The starting design is a nanobody of 112 residues directed at an acylphosphatase. Structures and outcomes alike are computed, so every binding verdict describes a predicted interface and has no experiment behind it.

Target sequence: MSEQTEDRRRAHVFVTGRVQGVFFRATTRDRAEAVGVDGWVRNLEDGRVEAVFEGTDEQVTEMVEFCHEGSPAASVEAVEVEREPPEGLSGFDVRR

Starting nanobody: EVQLVESGGGLVQAGGSLRLSCVASGITLDDRMLAWYRQPPGNERDWVATILDDDTAYADSVKGRFTVSRDNAKNTLYLQMNSLEPEDTATYYCWDFRSRIWGQGTLVTVSS

Here is the predicted structure of the unmutated complex.
Amino acid sequence: MSEQTEDRRRAHVFVTGRVQGVFFRATTRDRAEAVGVDGWVRNLEDGRVEAVFEGTDEQVTEMVEFCHEGSPAASVEAVEVEREPPEGLSGFDVRR
Amino acid sequence: EVQLVESGGGLVQAGGSLRLSCVASGITLDDRMLAWYRQPPGNERDWVATILDDDTAYADSVKGRFTVSRDNAKNTLYLQMNSLEPEDTATYYCWDFRSRIWGQGTLVTVSS
């Protein structure tokens, strides 16, 4: 019987506001590396930022809280969060 | 052992110019996101400008007057400040987002 007890979480996040062209993705990557969370972040064509965070509950929670603040130049209006089954991501990427 | 050392501050008349420098050690500036912040007397630190590669962003209060730049060969971040106003009086700090390290700050005083 294999152990399926990993305490790994995945949050899928959409950020609305003045969030593109303000270094949101780069700031997210630097914060994710400091926290130790895996995942990715990208700009969407509709002006939102999309991100996925995988890690412990504490790591994922910290990254979701970061998304409400964003980068210094950003103005975050809304953060939508959906929980998903983990995919086993490794490292944190800035995607297109 | 990341260190950031700011210099170039001083007393300047309103309308004048200064160039601040931030010399980095323990990191190279390639591919790093760096920023200038300032702390007016008795207030919290405010963001001023950010640079990553050739991309820059500025706070509204300094846009068009301040220019952030860097010289990778000298491992130095710059802030060119033009058309200074008394409201620009503050201690200016450089910041490295990855290491989360501040410099010691350099004081700029703009007199009327």

Residues are numbered sequentially along each chain, without an antibody numbering scheme.

The nanobody sits across a helix and neighbouring loops of the target. From CDR2, its T50, L52, D55 and A57 gather around the target's F23, while M33 in CDR1 touches F23, A26 and T27. Framework residue W47 rests against the target's P72 and A73. In CDR3, F97 lies against T27 and P72, and R100 comes close to the target's R31. Each variant is built on the best design so far, the running best, and compared with it.

## Variant 1: position 100

Changing R to D at position 100 is predicted to make binding far looser than in the starting design. The binder's R100 sits near the target's R31, so an acid might seem a natural replacement. Yet the variant finds no reliable pose, which suggests that charge alone does not govern this position.

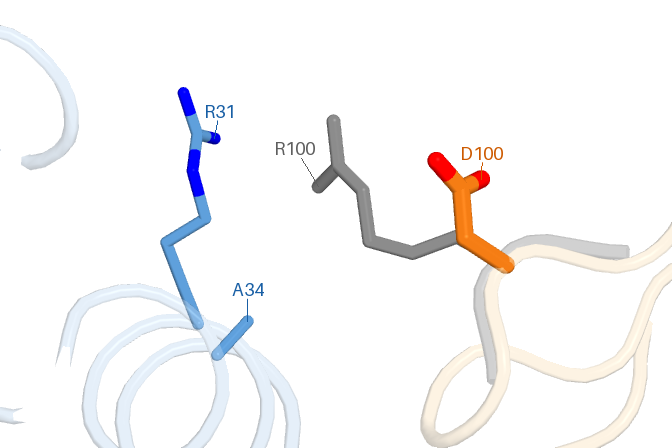
R to D at position 100, overlaid on the earlier pose near target R31 and A34, with the old side chain gray, the new one orange and target residues blue. Each close-up shows one of several predicted models, with close polar atoms joined by dashes; the description keeps to bonds found in a majority of the models.

## Variant 2: position 98

The binder carrying R to Y at position 98 is predicted to fall far short of the running best. R98 only grazes the target's D30, but with tyrosine the complex has no dependable pose. A flexible, positive side chain may suit this acidic neighbourhood better than a rigid ring.

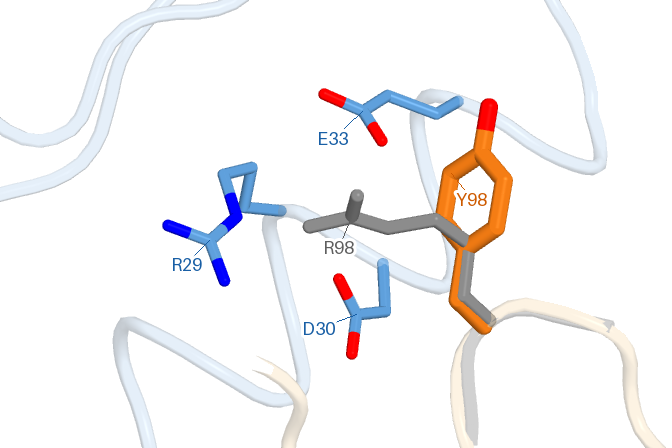
R to Y at position 98, overlaid on the earlier pose near target R29, D30 and E33.

## Variant 3: positions 52 and 55

Together, L to V at position 52 and D to G at position 55 greatly hurt predicted binding. Both original side chains touch the target's F23, and once they are trimmed no convincing pose emerges. Less cover for that ring is a plausible cause, though neither edit is tested alone.

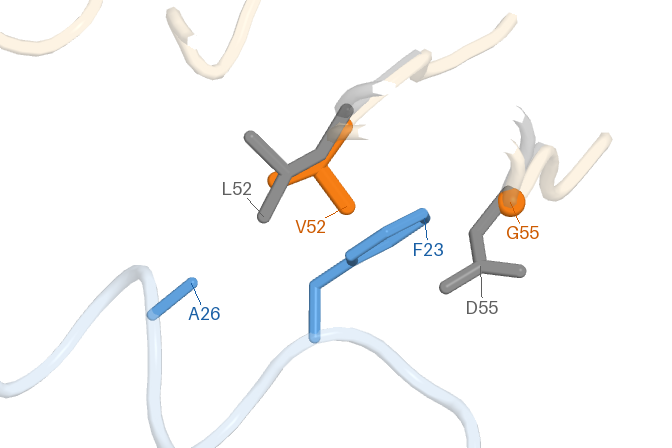
L to V at position 52 and D to G at position 55, overlaid on the earlier pose near target F23 and A26.

## Variant 4: positions 31 and 57

With D to G at position 31 and A to L at position 57, computed binding is far tighter than in the running best. The binder's position 31 makes no lasting contact either way. At position 57, alanine reaches only the target's F23, whereas leucine covers both V22 and F23. That wider nonpolar contact is a likely explanation, although the glycine may contribute indirectly. Both edits carry forward.

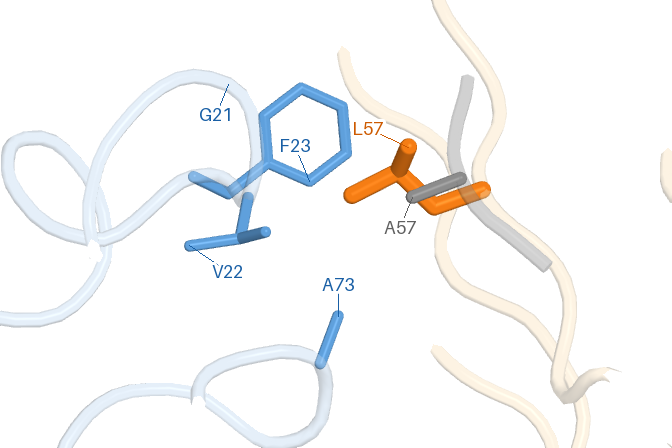
A to L at position 57 beside target G21, V22, F23 and A73.

## Variant 5: positions 50 and 97

The variant combining T to R at position 50 with F to Y at position 97 is expected to underperform the running best badly. In that design, T50 touches the target's F23, and F97 lies against T27, D30 and P72. The variant has no well-defined pose. Both edits add bulk and polarity at packed positions, so either could be responsible.

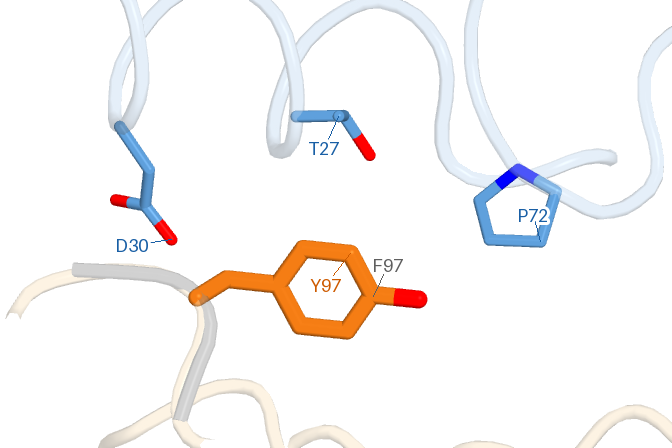
F to Y at position 97, overlaid on the earlier pose near target T27, D30 and P72.

## Variant 6: positions 50 and 100

Pairing T to N at position 50 with R to T at position 100 sharply weakens modelled binding. In the running best, T50 meets the target's F23, and R100 leans on R31 despite their shared charge. Without a trustworthy pose for the variant, the contacts cannot show which replacement matters.

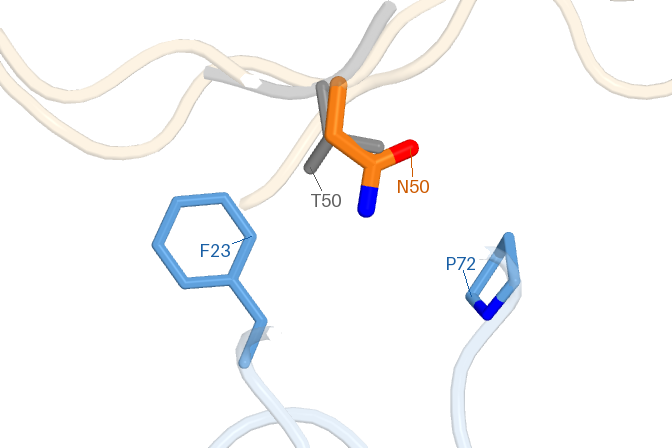
T to N at position 50 beside target F23 and P72.

## Variant 7: position 100

Changing R to G at position 100 is expected to loosen binding a great deal. Glycine removes the like-charge pairing with the target's R31, but also all steady contact at this position. Elsewhere, the binder's M33 leaves A26 and F97 leaves P72, which W95 now touches. A side chain here may help seat CDR3.

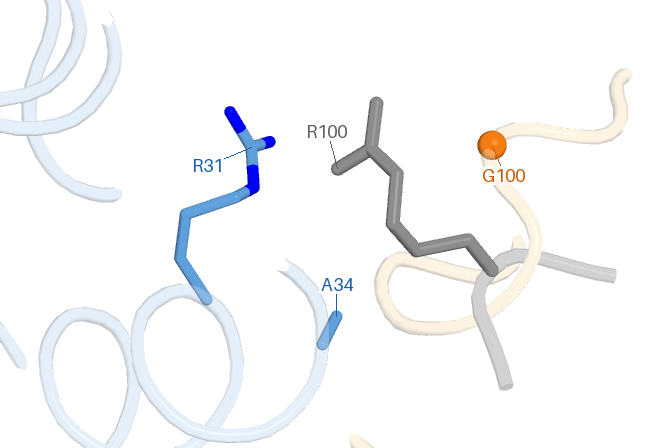
R to G at position 100 beside target R31 and A34.

## Variant 8: positions 50 and 100

The binder with T to W at position 50 and R to T at position 100 is predicted to trail the running best by a wide margin. The residues touching the target's F23 and R31 are replaced, and no credible pose results. Tryptophan may crowd F23, but the shared edit at position 100 could account for both this outcome and variant 6.

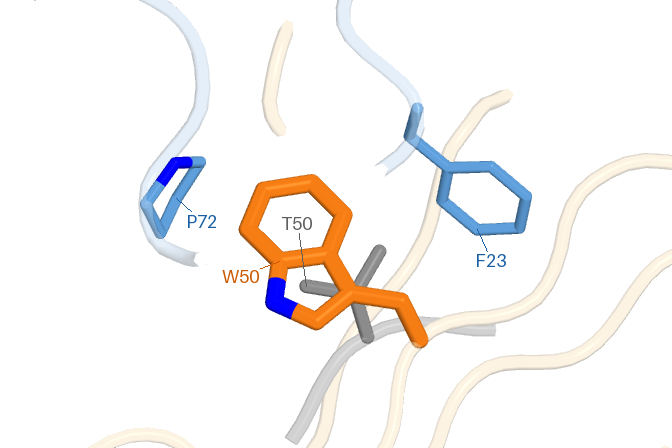
T to W at position 50 beside target F23 and P72.

## Variant 9: positions 50 and 52

The edits T to V at position 50 and L to M at position 52 hurt predicted binding. Both positions keep the target's F23, while V50 adds P72 and M52 adds A26. The binder's W47 also gains a hydrogen bond to the backbone of P72. These added contacts do not explain the decline.

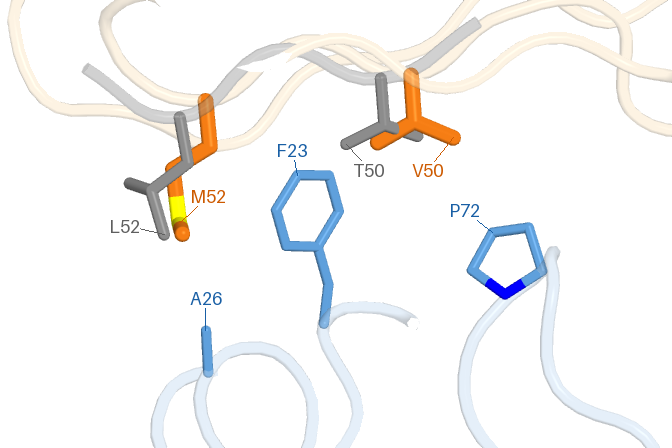
T to V at position 50 and L to M at position 52 beside target F23, A26 and P72.

## Variant 10: position 50

With T to S at position 50, modelled binding is about the same as that of the running best. Serine still touches the target's F23 and keeps the hydroxyl, so threonine's methyl group seems dispensable. Elsewhere, one like-charge pairing, binder R98 with target R29, gives way to another, binder K63 with target R18. T50 stays.

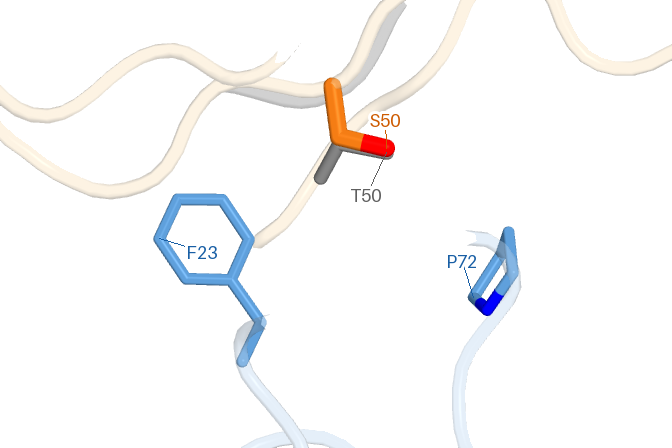
T to S at position 50 beside target F23 and P72.

## Variant 11: positions 50 and 57

The variant carrying T to L at position 50 and L to Q at position 57 is expected to underperform the running best. L50 reaches the target's P72 as well as F23. Q57 keeps V22 and F23 and adds a hydrogen bond to the backbone of G21. Losing the hydroxyl at position 50, or setting an amide against nonpolar residues, may outweigh those additions.

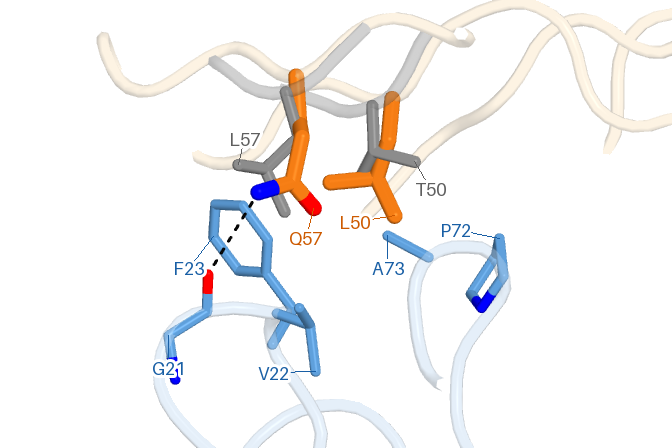
L to Q at position 57 and T to L at position 50 beside target G21, V22, F23, P72 and A73.

## Variant 12: position 100

Changing R to L at position 100 helps predicted binding. Leucine gives up the like-charge contact with the target's R31 and settles against A34 on the helix. Aspartate and glycine also remove the positive charge yet fare poorly, so the benefit probably depends on supplying a nonpolar contact as well. L100 joins the running best.

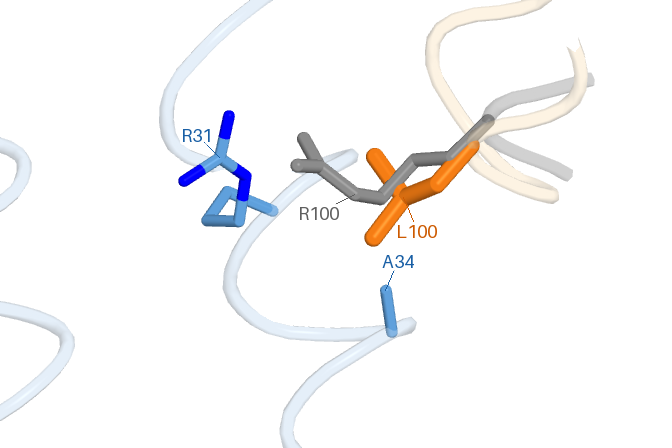
R to L at position 100 beside target R31 and A34.

## Variant 13: position 57

With L to V at position 57, computed binding is far looser than in the running best. The shorter valine keeps the target's F23 but no longer reaches V22, just like the original alanine. This supports the inference that leucine's reach matters in variant 4.

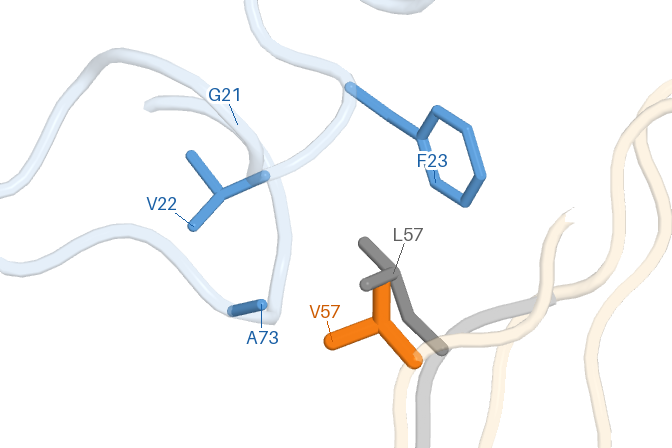
L to V at position 57 beside target G21, V22, F23 and A73.

## Variant 14: position 100

The binder carrying L to T at position 100 is predicted to bind less well than the running best. Threonine loses the target's A34 and finds no steady partner, while the binder's R98 loses a salt bridge with D30. A short, polar side chain seems unable to hold this end of the interface.

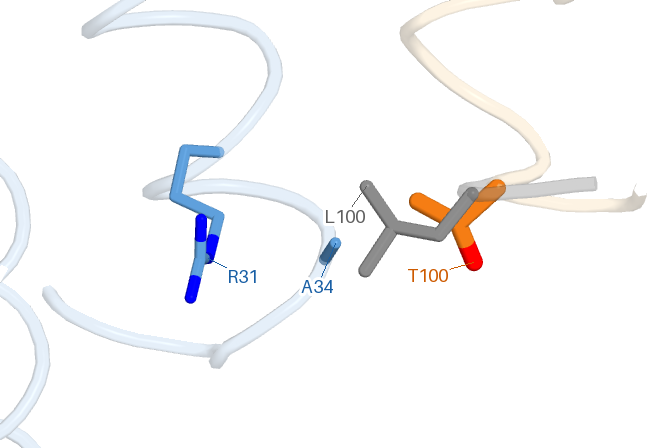
L to T at position 100 beside target R31 and A34.

## Variant 15: position 97

On its own, F to Y at position 97 greatly hurts modelled binding. The ring stays against the target's T27 and P72 but loses D30. The added hydroxyl may fit poorly in a snug site, where burying it without a hydrogen-bond partner would be costly. It may also have contributed to the outcome of variant 5.

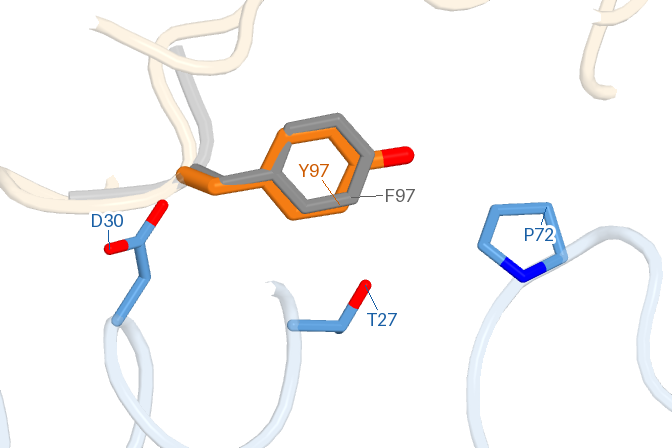
F to Y at position 97 beside target T27, D30 and P72.

## Variant 16: position 33

Changing M to Q at position 33 is predicted to give tighter binding than the running best. Methionine rests against the target's F23, A26 and T27. Glutamine gives up A26 but keeps F23, and forms hydrogen bonds with T27 and D30. Its similar length and polar tip appear to suit this border between an aromatic ring and polar helix residues. Q33 carries forward.

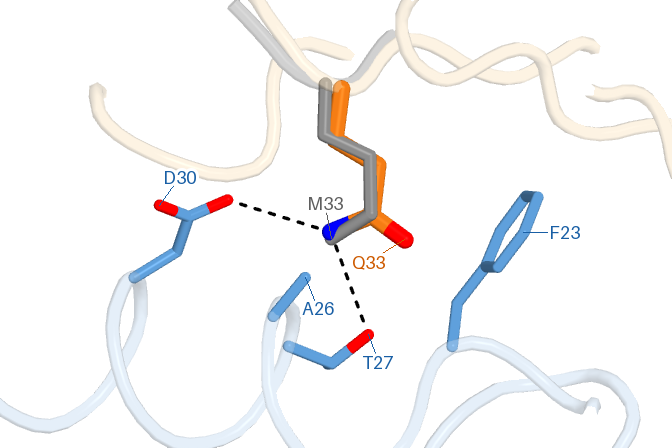
M to Q at position 33 beside target F23, A26, T27 and D30.

## Variant 17: position 98

The variant with R to P at position 98 is expected to fall far below the running best. The binder's R98 lies against the target's D30 and forms a salt bridge with E33, whereas proline has no lasting contact. Q33 also loses its hydrogen bond to D30, L100 leaves A34, and F97 trades P72 for R31, with the binder's Y37 now touching P72. Proline's constrained backbone probably reshapes CDR3, compounding the loss of charge.

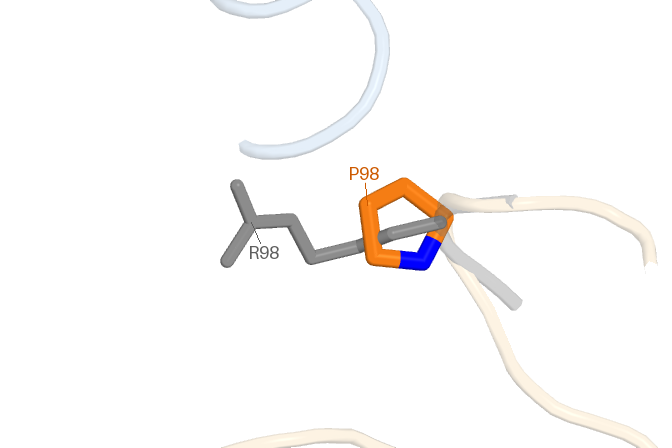
R to P at position 98, with the old binder laid onto the new pose and no target residue close enough to draw.

## Variant 18: position 50

Taken alone, T to V at position 50 severely hurts predicted binding. T50 touches the target's F23, and with valine no reliable pose is found. Valine has nearly the same shape but lacks the hydroxyl, which the tolerated serine retains. That group therefore seems important, although no hydrogen bond to the target explains why.

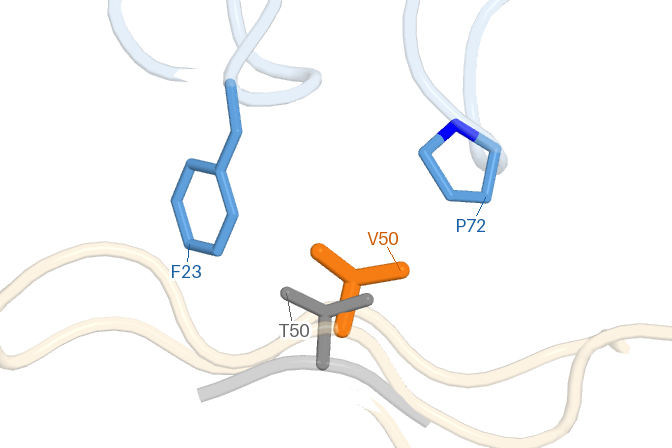
T to V at position 50, overlaid on the earlier pose near target F23 and P72.

## What the target favors

The best design overall is variant 16, which carries D to G at position 31, M to Q at position 33, A to L at position 57 and R to L at position 100. Its modelled interface is confident, and it is predicted to bind far better than the starting design.

Final nanobody: EVQLVESGGGLVQAGGSLRLSCVASGITLDGRQLAWYRQPPGNERDWVATILDDDTLYADSVKGRFTVSRDNAKNTLYLQMNSLEPEDTATYYCWDFRSLIWGQGTLVTVSS

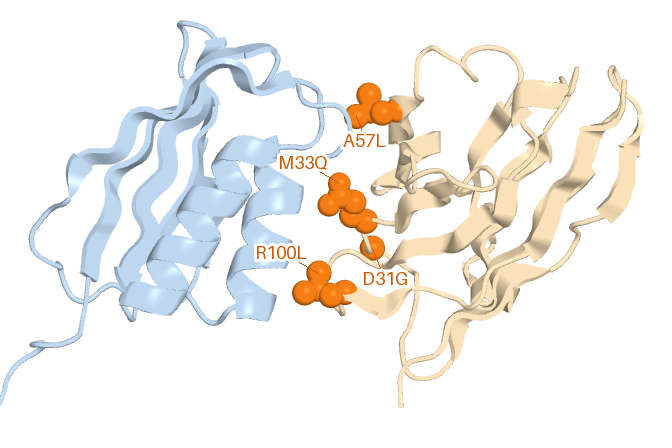
The whole final complex, with the target pale blue, the binder pale orange and the side chains that differ from the start as orange spheres.

The predictions favor enclosing the target's F23 with the binder's Q33, T50, L52, D55 and L57. Position 57 does best with a nonpolar side chain long enough to reach V22, and position 50 with a small hydroxyl-bearing one, threonine or serine. W47, never varied, covers the target's P72 and A73.

Along the helix, they favor glutamine at binder position 33 for hydrogen bonds to T27 and D30, and phenylalanine at 97 against T27, D30 and P72. Arginine at 98 suits the acidic D30 and E33, and leucine at 100 supplies a nonpolar contact with A34.

They disfavor trimming positions 52 and 55 together, valine at 50 or 57, tyrosine at 97, tyrosine or proline at 98, and aspartate, glycine or threonine at 100. Neither extra contacts nor the removal of a like charge is enough by itself to improve predicted binding.